# Reading a nanobody interface with a MarR family regulator

Our target was a MarR family transcriptional regulator from Eubacteriales: MKNSIRSNTLHGSLMRLNRLHRKMAHYKFKEVNLTEGKPKILDILLNNPGCSQRELANMCRLEPATITSILSGMEKEELIYRERNPKDKRILNVFLTEKGIEAQKEVGRVFLELDEICFDGFSEEEKTQTIEMLNRLYENLAKKKLEYKEREK

The binder was a nanobody, which started as: QLQLQESGPGLVKPSETLSLTCTVSGGSVINGNYASGWIRQPPGKGLEWIGHIYGPSFTNYNPSLENRVTISVDTSKNQFSLKLSSVTAADTAVYYCARFRRRGPGETTLDYRGQGTLVTVSS

Backbone model:
Amino acid sequence: MKNSIRSNTLHGSLMRLNRLHRKMAHYKFKEVNLTEGKPKILDILLNNPGCSQRELANMCRLEPATITSILSGMEKEELIYRERNPKDKRILNVFLTEKGIEAQKEVGRVFLELDEICFDGFSEEEKTQTIEMLNRLYENLAKKKLEYKEREK
Amino acid sequence: QLQLQESGPGLVKPSETLSLTCTVSGGSVINGNYASGWIRQPPGKGLEWIGHIYGPSFTNYNPSLENRVTISVDTSKNQFSLKLSSVTAADTAVYYCARFRRRGPGETTLDYRGQGTLVTVSS
Repeated sequence: MKNSIRSNTLHGSLMRLNRLHRKMAHYKFKEVNLTEGKPKILDILLNNPGCSQRELANMCRLEPATITSILSGMEKEELIYRERNPKDKRILNVFLTEKGIEAQKEVGRVFLELDEICFDGFSEEEKTQTIEMLNRLYENLAKKKLEYKEREK
Repeated sequence: QLQLQESGPGLVKPSETLSLTCTVSGGSVINGNYASGWIRQPPGKGLEWIGHIYGPSFTNYNPSLENRVTISVDTSKNQFSLKLSSVTAADTAVYYCARFRRRGPGETTLDYRGQGTLVTVSS
């Protein structure tokens, strides 16, 4: 029975959608030879060029050994390059190559295709409203998270 | 059609901090291998690179200025800024905000430049 009482709640709907969306994304990334870890790393580096390898590991929520392995593979594939920080040579700063930027565009195309599938039959107004409502939910949680953080001090 | 627009005071007193803002339109202030930065041209001299920033925090500064320069990004306003402390008459110049493209280590080129704004350091 797929329709539990939780599937008719915000929590149930969000979890079911997220799990299926992740599965569909994984399938499509496999078609373009991107492992699950690579798409997230490409996206982060587009928005955080030159971040340290430690910062990248934290943002991906990956263990140090895992991020090191993925980055080494991505470097061999010429998707990234790493550069020692001139002020602290223990720090590696990570950048996309031109090939890495093209790979990140493929990540974008996959998500655009998933958006088209999800919004099949939606008007443009409905698409905009859906995104706005999701952003409002996020902002409410973000505000409350800050309140909880302040109470822990 | 990316546009870069400088703003800030045109006159700064010696020993004070020169502060300029660049507003980016037609694109994002943070964009992959692009950096946001500043160049200047003192009267009668060539262009001098001041520095640039990749993403929110990875900075490179001209070594001759690095002790006095801060470049920062405000993504919420799609802006980046220059602060140059302890100015003297030698800092009088036309200041340009600029976008640079990084192609690899040591391979950064100027891609776009604003119209420039004259900043005079004078009593």

The site on the target took in a helix end and loop from Leu45 to Gly50, two strands bearing Tyr81, Glu83, Asn93 and Phe95, the loop between them with Pro86 and Lys87, and a helix carrying Glu98 and Ile101. Numbering here is sequential along each chain and follows no antibody scheme.

Each candidate was built on the best design so far, the working design, and compared with it. All structures and binding changes were computed, and none was confirmed by measurement.

## F58T/G104D

Let us begin with Phe58 in the binder's CDR2, which rested against the target's Gly50, Asn93 and Phe95. It became threonine, while Gly104 in CDR3, which grazed target Tyr81, became aspartate. This variant was predicted to bind far less tightly, and we kept the start. It could not be placed reliably, so lost aromatic packing and a new charge near an acidic patch both remained possible causes.

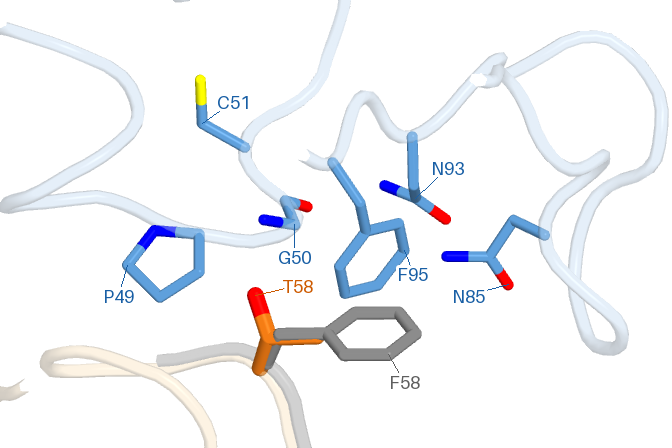
F58T overlaid on the earlier pose, with the old side chain gray, the new one orange, and target residues including Gly50, Asn93 and Phe95 blue. Each close-up shows one of several predicted models, with close polar atoms joined by dashes; the discussion ignores those that don't recur across predictions.

## R102P

The binder's Arg102, replaced here by proline, had hydrogen-bonded to target Tyr81, formed a salt bridge with Glu83 and leaned on Phe95. For predicted binding, R102P was detrimental, and it was dropped. No trustworthy pose emerged, but proline has neither the charge nor the reach of arginine, which probably accounted for the loss.

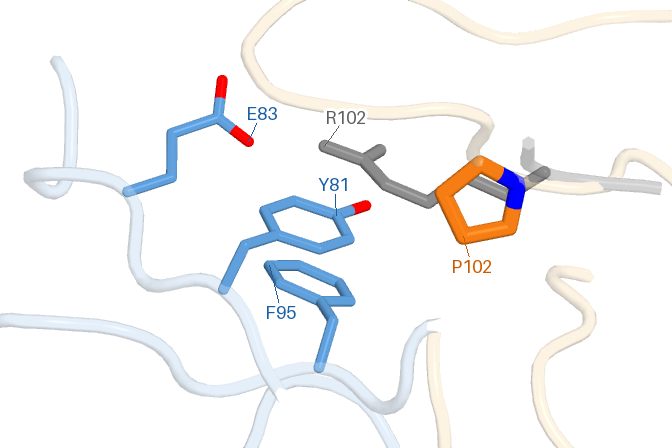
R102P beside target Tyr81, Glu83 and Phe95.

## G55M/P105I

Binder Gly55, which brushed the target's Asn47 and Pro49, became methionine, and Pro105, which sat against target Tyr81, became isoleucine. The variant was expected to bind much less tightly, so the start stayed. Its placement was uncertain. Glycine and proline both shape a backbone in unusual ways, and either substitution might have distorted its loop.

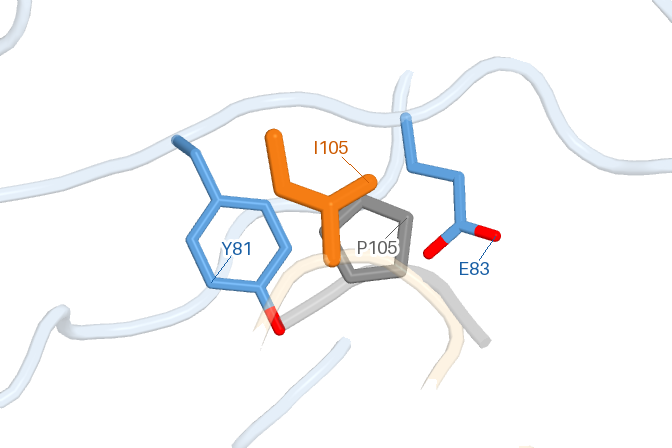
P105I overlaid on the earlier pose, with target Tyr81 and Glu83.

## R102V/G104M

Here valine replaced Arg102, the partner of target Tyr81, Glu83 and Phe95, and methionine replaced Gly104 at the edge of Tyr81. After these substitutions, the modelled binder held on far more loosely, and neither was kept. We had no dependable structure to inspect. Valine could not have preserved the salt bridge, although the added bulk at 104 may also have mattered.

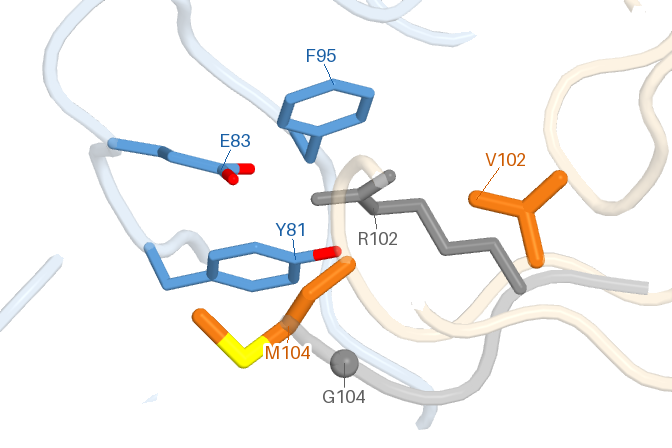
R102V/G104M overlaid on the earlier pose, near target Tyr81, Glu83 and Phe95.

## N31I

Now to CDR1, where Asn31, in only glancing contact with target Leu46, became isoleucine. The computed call was that binding stayed about flat, and the start remained the working design. Isoleucine touched Leu46 just as lightly, so its hydrophobic surface presumably had little to bury itself against.

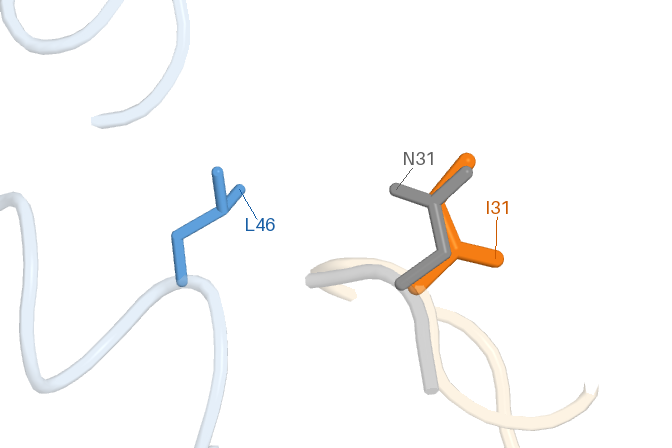
N31I next to target Leu46.

## N31S/G32A

This candidate put serine at that same lightly engaged position and alanine in place of Gly32, whose backbone had hydrogen-bonded to the backbone of target Leu46. In the prediction it looked like a better binder, and it became the working design.

Ala32 packed against target Leu46 and Ile101, while Ser31 merely skimmed Leu46 and Pro49. Elsewhere, the backbone of binder Gly106 gained a hydrogen bond to Glu83, and binder Asn33 lost its bond to the Leu96 backbone. A methyl group meeting two aliphatic side chains was a plausible source of the gain, but the two substitutions were not tested apart.

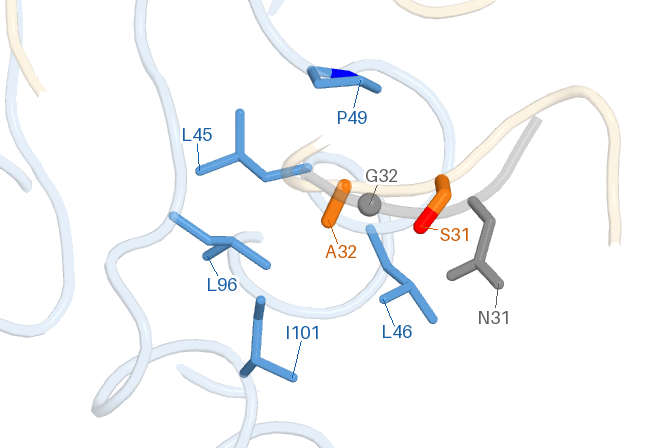
N31S/G32A with target Leu46, Pro49 and Ile101.

## A32P/N33L

Ala32, against target Leu46 and Ile101, became proline. Asn33, which by now hydrogen-bonded to target Glu98 and touched Ile101, became leucine. This variant was predicted to bind more tightly, and we carried both substitutions forward along with Ser31.

Pro32 kept alanine's partners, and Leu33 lay against Glu98 and Ile101. Other binder residues shifted too: Ile30 moved from Asn47 to Pro49, Tyr54 reached Gly50, Phe58 traded Gly50 for Glu83, and Gly106 lost its hydrogen bond. Proline may have stiffened the loop while leucine covered more nonpolar surface, though we could not divide the credit.

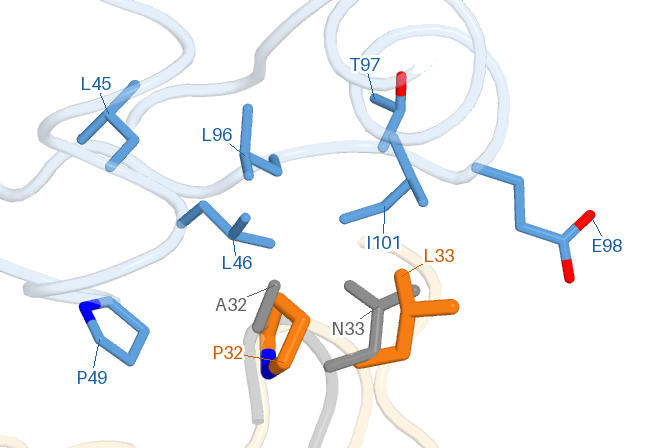
A32P/N33L with target Leu46, Glu98 and Ile101.

## L33N/Y54F

Leu33, lying on target Glu98 and Ile101, went back to asparagine, and Tyr54, lying on target Pro49, Gly50 and Phe95, became phenylalanine. For computed binding the pair was detrimental, and the working design stood.

Asn33 regained its hydrogen bond to Glu98 and still met Ile101. Phe54 kept Pro49 and Phe95 but lost Gly50. Notice that a hydrogen bond was no guarantee of improvement, perhaps because an exposed one must compete with water.

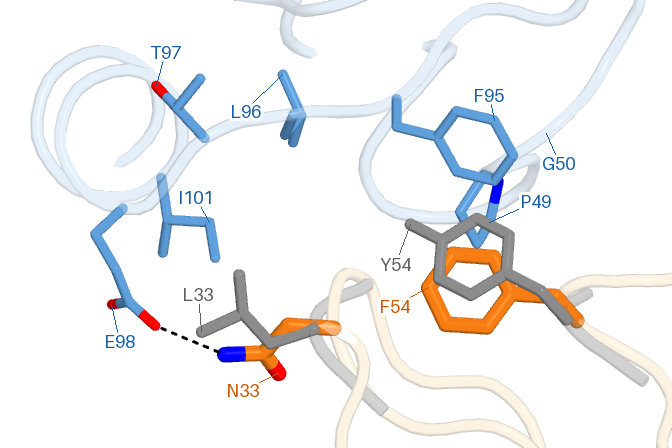
L33N/Y54F with target Pro49, Phe95, Glu98 and Ile101.

## F58V

By this stage the binder's Phe58 spanned target Glu83, Pro86, Asn93 and Phe95, and this candidate shortened it to valine. The variant was expected to bind less tightly, so phenylalanine stayed. Val58 packed only against Gly50. As a lone substitution, it gave direct reason to think that this broad patch needed a large side chain to cover it.

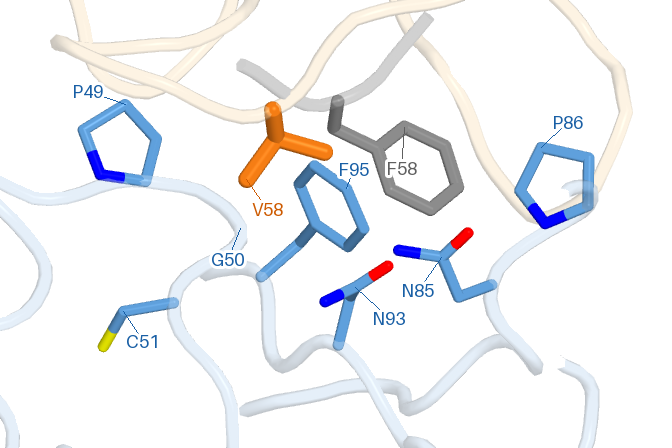
F58V among target Gly50, Pro86, Asn93 and Phe95.

## L33I/R103Q

Leu33, against target Glu98 and Ile101, became its isomer isoleucine, and Arg103, on the fringe of target Tyr81 and Glu98, became glutamine. Afterwards the binder's predicted hold was looser, and the pair was set aside.

Ile33 retained Ile101 but not Glu98, and Gln103 made no lasting contact. Branching closer to the backbone may have spoiled the fit at 33, or removing a positive charge near Glu98 may have cost some attraction.

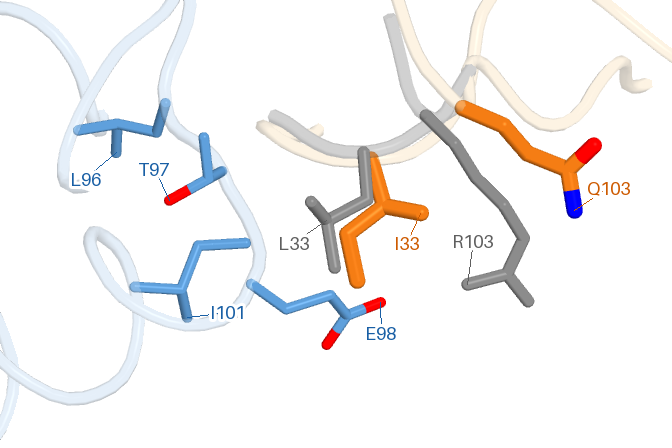
L33I/R103Q with target Leu96, Thr97, Glu98 and Ile101.

## S31V/Y54L

Ser31, just within reach of target Pro49, became valine, and Tyr54, on Pro49, Gly50 and Phe95, became leucine. As modelled, this looked like neither a better nor a worse binder, and the working design was unchanged.

Val31 had no stable partner, and Leu54 kept only Phe95. Binder Leu33 picked up Thr97, while Arg102 lost its hydrogen bond to Tyr81. Unless the substitutions offset each other, position 54 apparently did not require an aromatic ring.

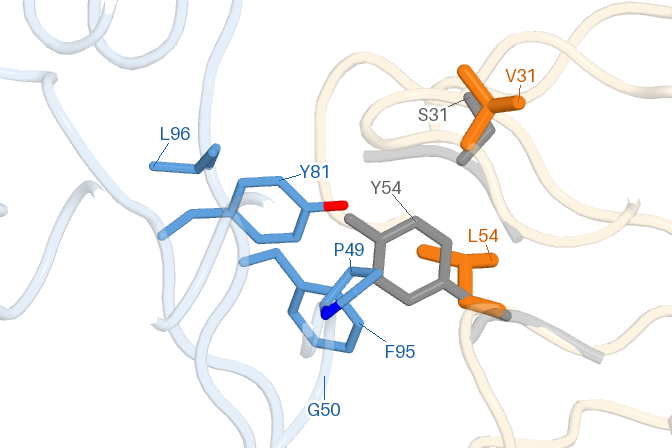
S31V/Y54L with target Pro49, Gly50 and Phe95.

## T59W/G104Y

Two small binder residues became aromatics here. Thr59, which grazed target Pro86 and Lys87, became tryptophan, and Gly104, beside target Tyr81, became tyrosine. The call was that predicted binding went sharply down, and we kept neither.

Trp59 made a backbone hydrogen bond to Lys87, binder Ser57 gained a bond to target Glu55, and Tyr104 hardly met Tyr81. Tyr54 lost Gly50, and Arg102 lost its bond to Tyr81. The previous candidate had tolerated similar losses, so the contacts did not explain a drop this large.

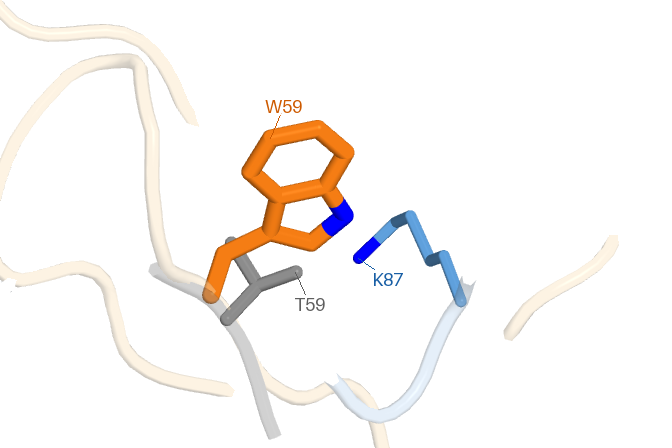
T59W beside target Lys87.

## L33G/Y54F

Glycine replaced Leu33, which had covered target Glu98 and Ile101, and phenylalanine again replaced Tyr54 over Pro49, Gly50 and Phe95. This variant was computed to bind far less tightly and was discarded.

Gly33 had no steady hold on the target, and Phe54 met only Phe95. The same Y54F had cost less when paired with asparagine at 33, which suggested that having a side chain against Ile101 mattered.

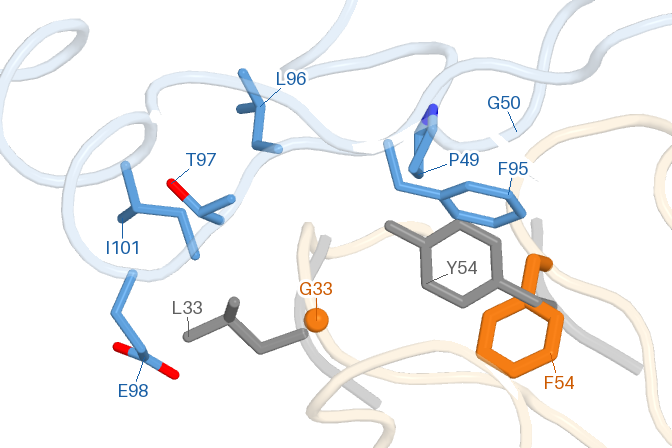
L33G/Y54F with target Pro49, Phe95, Glu98 and Ile101.

## N60Y/G104T

Binder Asn60, lightly touching target Glu83 and Pro86, became tyrosine, and Gly104, at the rim of Tyr81, became threonine. For predicted binding this was strongly detrimental, and the working design stayed.

Tyr60 hydrogen-bonded to Glu83 and lay against Pro86, but Phe58 came off Glu83, and Thr104 found no consistent partner. Every candidate that replaced Gly104 had fared far worse. CDR3 may have needed glycine's backbone freedom there, although that position was never changed alone.

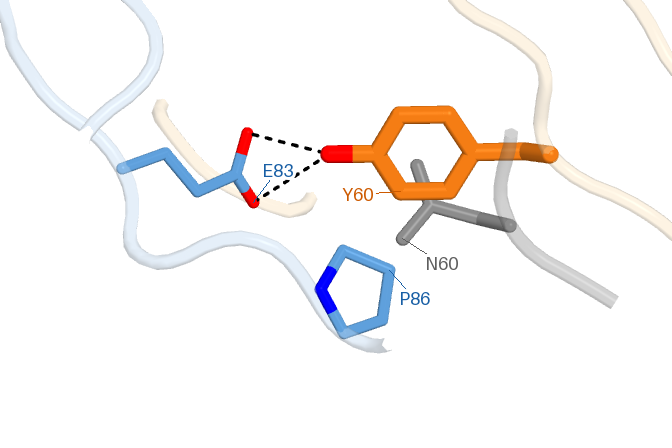
N60Y with target Glu83 and Pro86.

## L33I/Y54W

Leu33, on target Glu98 and Ile101, again became isoleucine, while Tyr54, on Pro49, Gly50 and Phe95, grew to tryptophan. The variant was expected to bind less tightly, and it was not carried forward.

Ile33 scarcely reached Ile101. Trp54 kept Pro49 and Phe95, but binder Phe58 exchanged Glu83 and Pro86 for Gly50, and Ile30 left Pro49. The larger ring may have crowded its neighbours, and isoleucine again seemed a poorer fit than leucine.

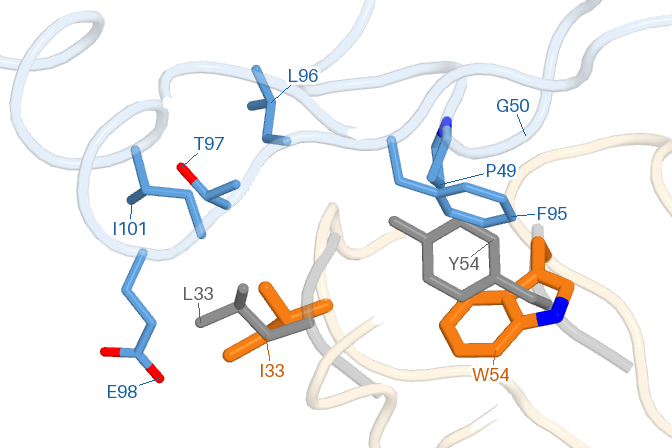
L33I/Y54W with target Pro49, Gly50, Phe95 and Ile101.

## Y54V

Here Tyr54 alone changed, with valine replacing the ring that lay on target Pro49, Gly50 and Phe95. After Y54V, the modelled binder held on more tightly, and this became the working design.

Val54 still bridged Pro49 and Phe95, giving up Gly50, and binder Leu33 gained contact with Thr97. A compact branched side chain may have let the loops settle while preserving the Pro49 contact that leucine at 54 had missed.

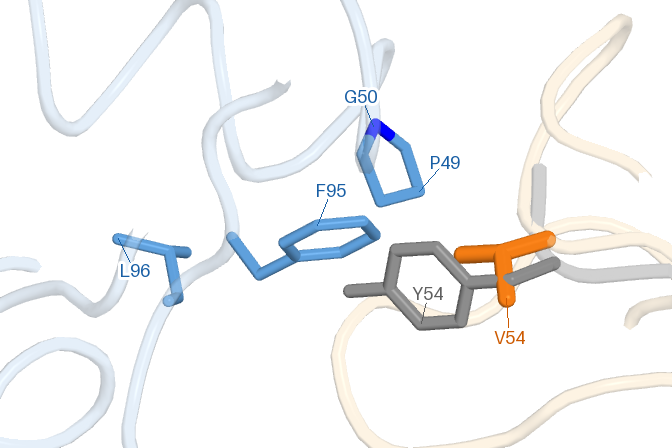
Y54V with target Pro49, Gly50, Phe95 and Leu96.

## N31S/G32P/N33L/Y54V and what the target wanted

The best design overall carried these four substitutions: QLQLQESGPGLVKPSETLSLTCTVSGGSVISPLYASGWIRQPPGKGLEWIGHIVGPSFTNYNPSLENRVTISVDTSKNQFSLKLSSVTAADTAVYYCARFRRRGPGETTLDYRGQGTLVTVSS

It was predicted to bind far better than the start, with moderate confidence in its modelled interface.

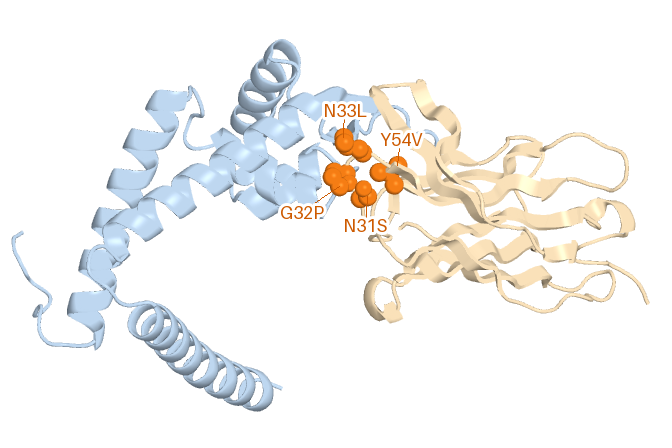
The whole final complex, with the target pale blue, the binder pale orange, and side chains that differ from the start as orange spheres.

So what did this target want? In CDR1, the predictions favored nonpolar packing, with Pro32 against target Leu46 and Ile101, Leu33 across Thr97, Glu98 and Ile101, and the unvaried Ile30 on Pro49. Position 31 made little contact and seemed tolerant. In CDR2, they favored a compact valine at 54 between target Pro49 and Phe95, and a broad aromatic at 58 over Glu83, Pro86, Asn93 and Phe95. Next to it, Thr59 hydrogen-bonded to target Lys87.

CDR3 supplied the charge. The favored design paired Arg102 with target Glu83 and Tyr81, kept the unvaried Arg101 in a salt bridge with Glu98, and rested Pro105 on Tyr81.

The predictions argued against shrinking Phe58 or removing Arg102. Less directly, through paired substitutions, they argued against replacing Leu33, enlarging position 54, putting large aromatics at 59 or 60, and disturbing Gly55, Gly104 or Pro105, which probably helped the loops keep their shape.